# Interface replacements in a nanobody against a phage minor tail protein

Target, a minor tail protein from unclassified Caudoviricetes: MMNFHDARALAIANGGPLWAAEGLRGTYYVSPDGYETADVWILVDGAEEYLLGGDEDYVPMDKPVTVVFKRSGELVRISSLEARPLLRDAADVHDPDPTPPA

Starting nanobody (VHH): QVQLVESGGALVQPGGSLRLSCAASGFTFSLRSMRWYRQAPGKEREWVAYISYDGSDPSYEDSVKGRFTISRDDARNTVYLQMNSLKPEDTAVYYCAKFDVDGGFRVYDSWGQGTQVTVSS

A model of the two together, with the target as the first chain:
């Protein structure tokens, strides 16, 4: 099964190019803090300027929620509305090794 | 509605011990990691300790390692900070905190009102 650290690394590698390709403001960042269910990791990602700096100008409209399946390692992006029931029952998780991307 | 209520702060002598408590309500406590922060007068709030949702992964700021122990009691919806070998530099208002779940974004931590710890001879 994929652990949370590796799920973060996958999200960083996948999401950075997409963030840039869509012309979104700020530097793509995946928080070391996220959520888990029995089957998935739920990542907190977006602009570093918002997630670390608190600058709300860097919050994109309708940003999807990044989810990684523990068993397969498949990464999907779902709407915040679709994610709400998952997040309600999800437990907090923290990556103790927040190594920055290369 | 999230509520975090700290208690147990007191005036103690250097070398003394205190146990802080944080009673939590308004959310599913057993799913949330919890943190302690402190703020000394004229200084910025600083992280002190973290505990994972299941209690298996405690961690500490370097200056308190070996002296402070974070723990949780899910039956009582309470997180604790056992503080031993207290020093004057530990004087601060101590806060507990949790992450807020808002549409998958981590926008802010929820905070208690704090409890005052004073270490003075």

The site included a loop and strand at target D89–H94. From the binder's CDR1, L31, R32 and S33 converged on target D92, while CDR2 residues Y50 and Y53 lay against target H94 and A91, respectively. Binder R35 formed a salt bridge with target D33, and CDR3 extended over target D33, Y35, Y50 and K63. Numbering ran sequentially along each chain, without an antibody scheme.

All structures and effects on binding came from computational prediction and assessment of the interface, not from measurement. Each round was built on and compared with the incumbent, the best design so far.

## CDR3 positions 99 and 106

In round 1, F99→V + R106→M was predicted to be strongly deleterious. Binder F99 had rested against target D33, whereas R106 had no stable partner. The variant could not be placed reliably on the target, and the effects of the two replacements could not be separated.

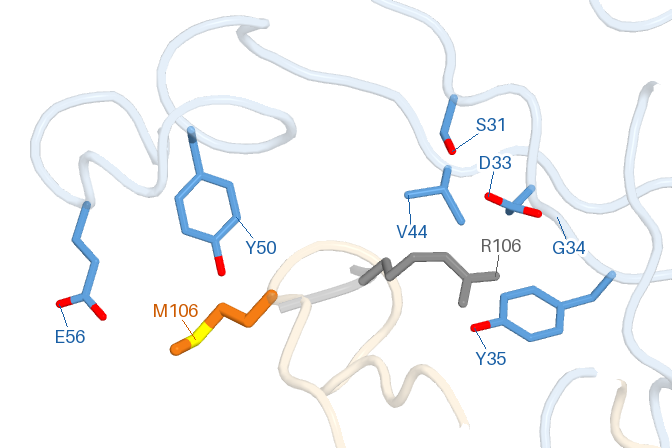
R106→M, with the variant superimposed on the earlier pose, showing the old side chain in gray, the new in orange and target residues including D33, Y35, V44 and Y50 in blue. Each close-up shows one of several predicted models, with close polar atoms joined by dashes; some don't hold up in repeat predictions, and the text doesn't count them.

R106→I, in round 2, was predicted to be beneficial and gave a new incumbent. Unlike the unengaged arginine, isoleucine grazed target Y50 and V59, suggesting that a compact nonpolar side chain suited this hydrophobic patch.

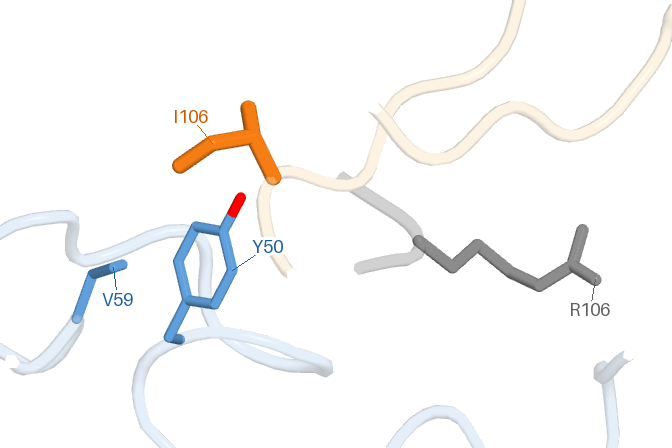
R106→I near target Y50 and V59, with the old binder superimposed on the new pose.

## Around target A91, D92 and R84

Round 3 tested R32→D, which was predicted to be strongly deleterious. The arginine had hydrogen-bonded to the backbone of target A90 and lain against target D92 in a salt bridge. No dependable complex emerged with aspartate, plausibly because it lacked both the reach and the positive charge for these interactions.

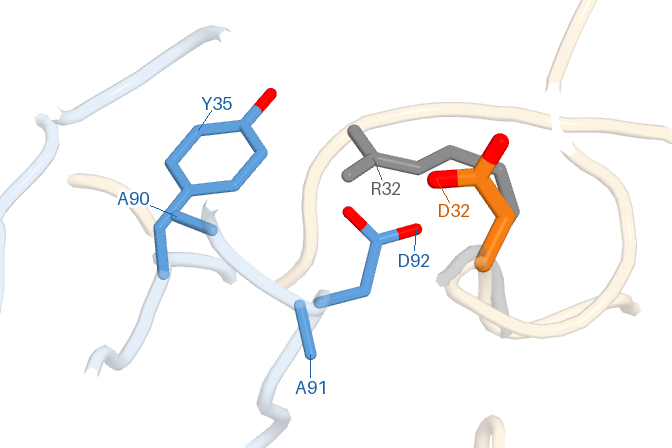
R32→D, superimposed on the earlier pose, with target Y35, A90, A91 and D92.

For Y53→L in round 4, the predicted effect was markedly deleterious. Tyrosine had packed against target A91, but leucine only brushed A91 and D92, and firmer contact between binder I106 and target V59 did not compensate. Leucine apparently lacked some needed feature of tyrosine's shape or polarity.

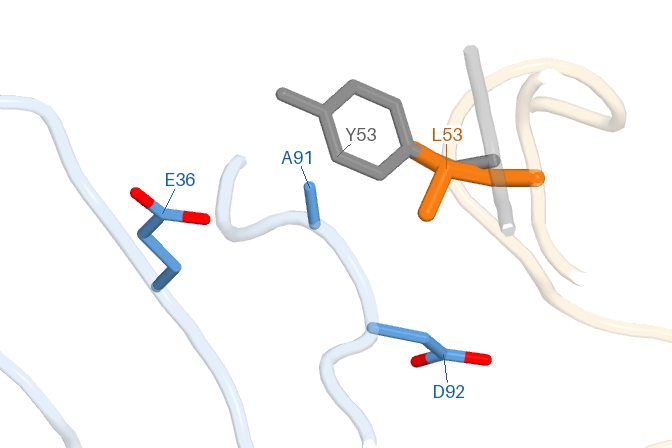
Y53→L beside target E36, A91 and D92.

Round 5 introduced G103→E, which was predicted to be strongly beneficial and was carried forward. Glycine had scarcely reached target S80, whereas glutamate hydrogen-bonded through its backbone to target R84. Binder F105 gained packing against target V65 and S80, and binder F99 against target Y35, although binder V107 lost its packing against target Y50 and L51. These distributed changes suggested that replacing the flexible glycine favored a better-fitting CDR3 conformation.

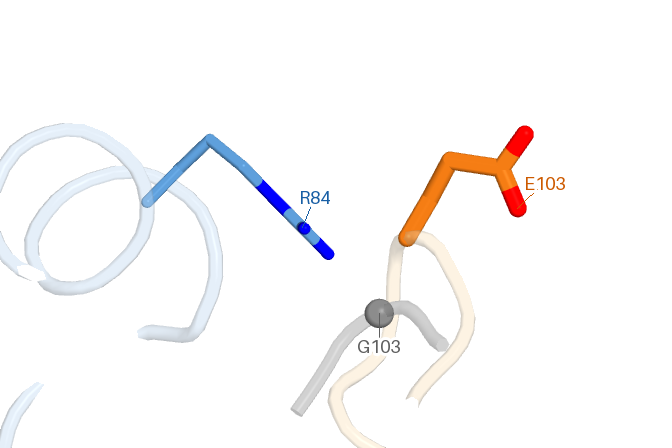
G103→E with target R84.

Y53→F (round 6) was predicted to be strongly deleterious. The ring still met target A91, but binder E103 lost its hydrogen bond to target R84, while binder V107 regained contact with target L51. Together with round 4, this implicated the tyrosine hydroxyl, although the contacts did not reveal its role.

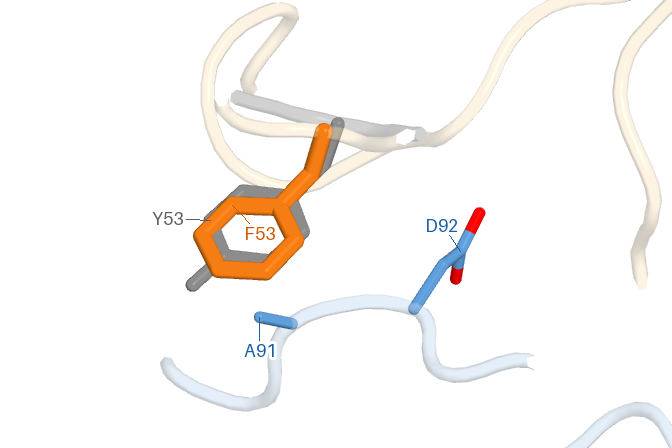
Y53→F beside target A91 and D92.

## CDR1 and the base of CDR3

In round 7, S33→T + D100→L was predicted to be severely deleterious. Binder S33 had hydrogen-bonded to target D92 through both backbone and side chain, while D100 had only skimmed target Y35. The variant had no well-defined placement. Threonine's extra methyl group may have crowded the site, but neither replacement was tested alone.

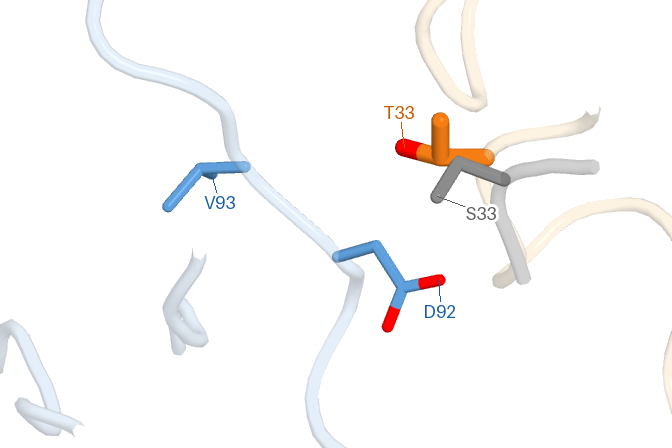
S33→T with target D92 and V93.

F99→P followed in round 8 and was predicted to be strongly deleterious. Phenylalanine had covered target D33, Y35 and V44, and with proline the complex became uncertain. Proline's short reach, restricted backbone and missing amide hydrogen may have disrupted the base of CDR3.

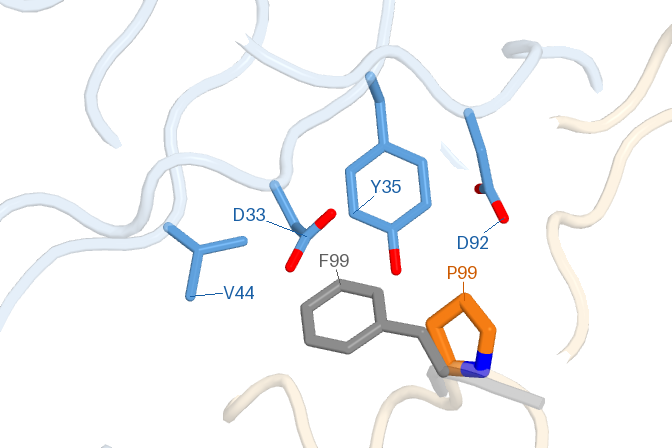
F99→P among target D33, Y35, V44 and D92.

The prediction for R32→N, in round 9, was strongly deleterious. Arginine's bonds to target A90 and D92 gave way to an unresolved binding mode. Since asparagine is uncharged, repulsion alone could not explain both results at this position, and loss of the long, cationic side chain was the likelier common cause.

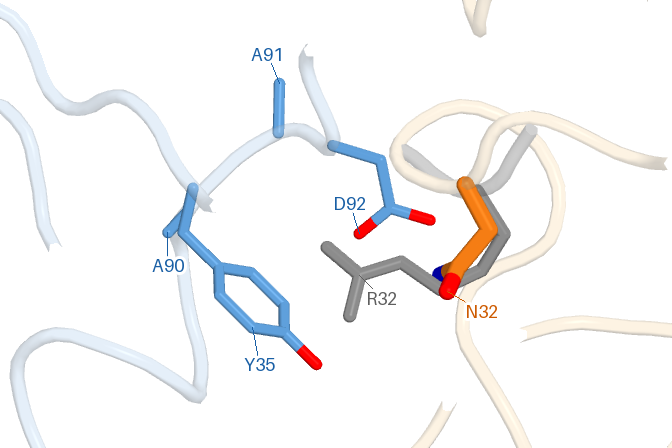
R32→N near target Y35, A90, A91 and D92.

Round 10 made the replacement S33→R, predicted to be highly deleterious. Although arginine could in principle pair with target D92, no credible arrangement replaced serine's hydrogen bonds to that residue. The position probably had room only for a small side chain.

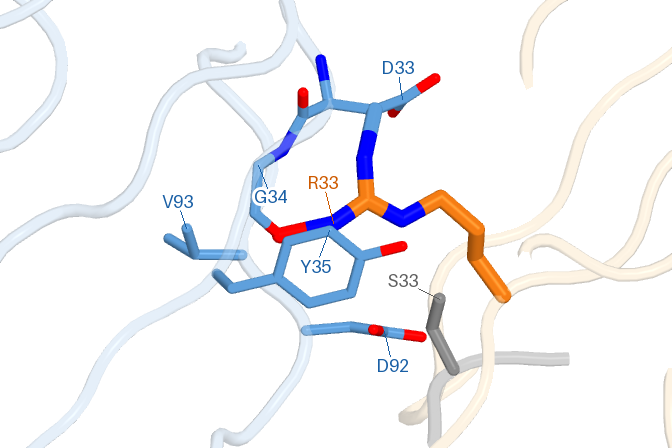
S33→R with target D33, G34, Y35, D92 and V93.

L31→N was predicted in round 11 to be strongly deleterious. Leucine had lain along target D89, A90 and A91, with a main-chain hydrogen bond to the backbone of D92. The variant could not be positioned with confidence, suggesting that nonpolar packing helped hold this backbone pairing in place.

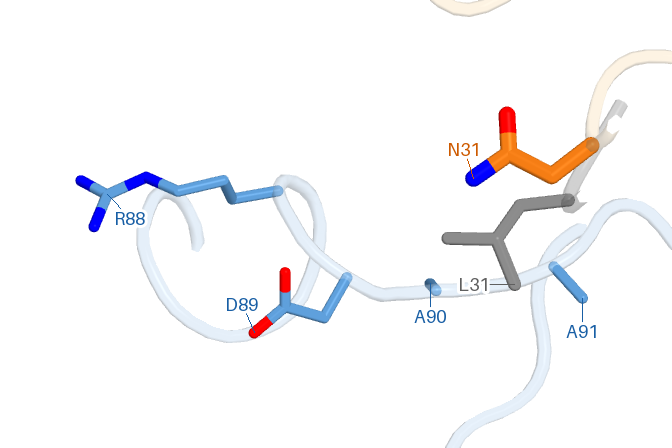
L31→N alongside target R88, D89, A90 and A91.

## CDR3 and the target helices

In round 12, F105→N was predicted to be strongly deleterious. Phenylalanine had nestled against target V65 and the helical residues S80, A83, R84 and L87, whereas asparagine hydrogen-bonded to the backbone of target K63. The backbone of binder E103 switched from target R84 to S80, and binder F99 lost its packing against target Y35 and V44. A polar contact appeared to be a poor substitute for burying the ring.

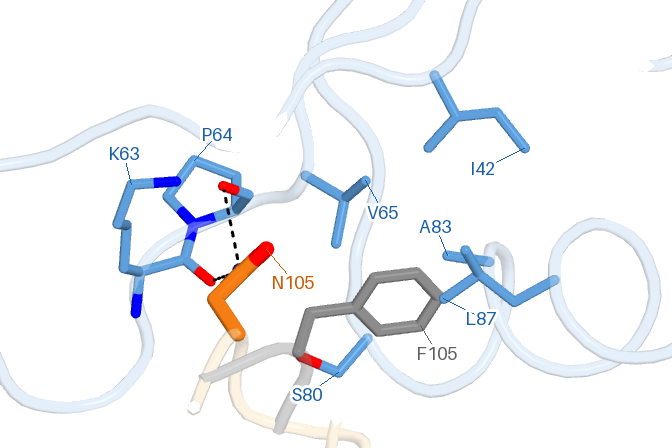
F105→N with target residues including K63, V65, S80, A83 and L87.

Round 13 combined G104→E + V107→P, a pair predicted to be beneficial and retained in the incumbent. Proline kept valine's contact with target V44 and its backbone hydrogen bond to target Y50, and added packing against target Y50 and L51. Binder F105 also reached target I42. At binder position 104, glycine had lightly touched target S80 and R84, whereas glutamate sat near the like-charged target D62. Better packing may have outweighed that repulsion, but neither replacement could be credited individually.

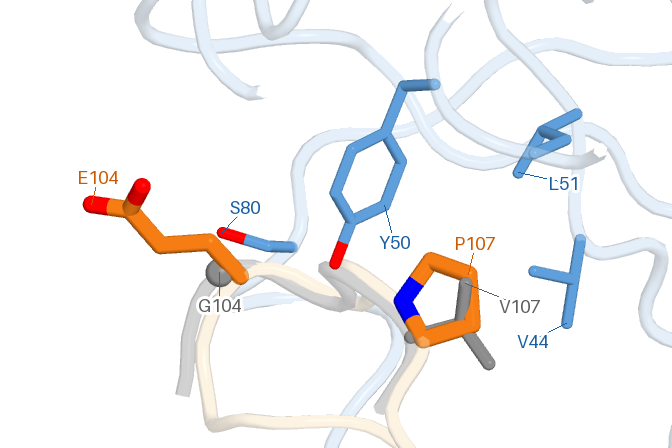
G104→E + V107→P with target V44, Y50, L51 and S80.

For F99→K in round 14, the predicted effect was neutral, and the incumbent kept phenylalanine. Lysine still packed against target D33 but no longer against Y35 or V44, and binder S33 exchanged its side-chain hydrogen bond to target D92 for packing. A positive charge near target D33 may have offset these losses, although no salt bridge was seen.

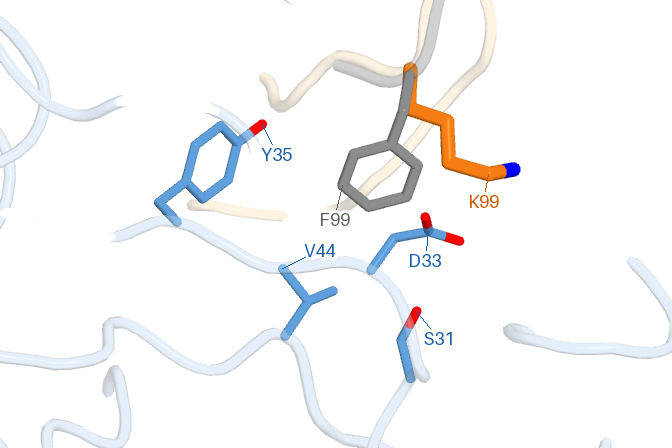
F99→K near target S31, D33, Y35 and V44.

F105→R, in round 15, was predicted to be severely deleterious. The ring had occupied a pocket formed by target I42, V65, S80, A83, R84 and L87, and arginine yielded no reliable complex. This largely nonpolar pocket presumably accommodated a charged group poorly.

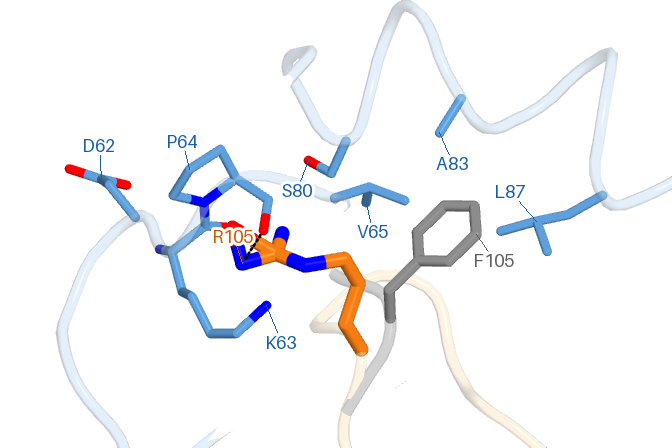
F105→R with target residues including D62, K63, V65, S80 and L87.

Round 16 paired D100→V + F105→V and was predicted to be strongly deleterious. The incumbent had made only marginal contact with target Y35 through D100, but extensive pocket contacts through F105, and the variant's placement was uncertain. Valine may have been too small for the pocket, although a contribution from losing the aspartate could not be excluded.

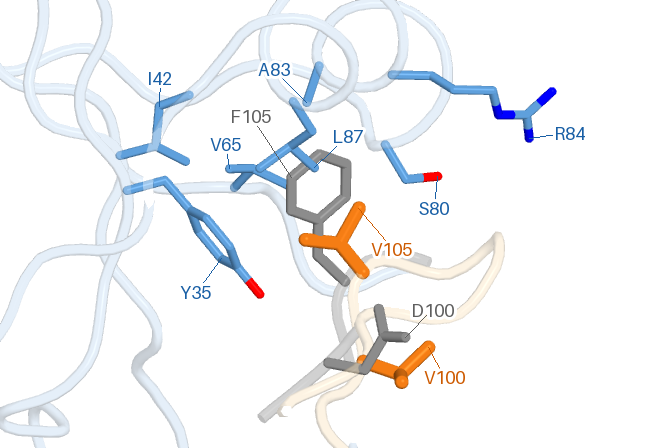
D100→V + F105→V with target Y35, I42, V65, S80, A83, R84 and L87.

## The assembled interface

The best design, from round 13, carried G103→E + G104→E + R106→I + V107→P. Together these replacements were predicted to be strongly beneficial relative to the start, and the interface was modelled with confidence.

Final sequence: QVQLVESGGALVQPGGSLRLSCAASGFTFSLRSMRWYRQAPGKEREWVAYISYDGSDPSYEDSVKGRFTISRDDARNTVYLQMNSLKPEDTAVYYCAKFDVDEEFIPYDSWGQGTQVTVSS

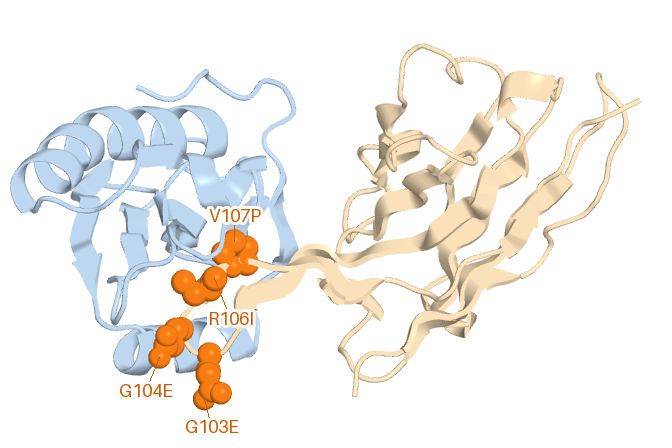
The final complex, with the target in pale blue, the binder in pale orange and side chains differing from the start as orange spheres.

The predictions favored a binder that combined a polar anchor at target D92 with nonpolar packing by CDR3. In CDR1, this meant hydrophobic L31, long and cationic R32, and small, hydrogen-bonding S33. In CDR2, tyrosine at position 53 was preferred over both leucine and phenylalanine. Binder R35 engaged target D33 and H94, and binder Y50 lay against target H94, but neither was varied.

In CDR3, the predictions favored aromatic F105 in the pocket beside the target's S80–L87 helix, glutamate over glycine at position 103 against target R84, and nonpolar I106 against target Y50 and V59. Binder P107, lying against target V44, Y50 and L51, was supported only in combination with E104. Binder position 99 accepted phenylalanine or lysine. The changes to avoid in the binder were proline at 99, polar or charged side chains at 105, a polar residue at 31, loss of the arginine at 32 and added bulk at 33.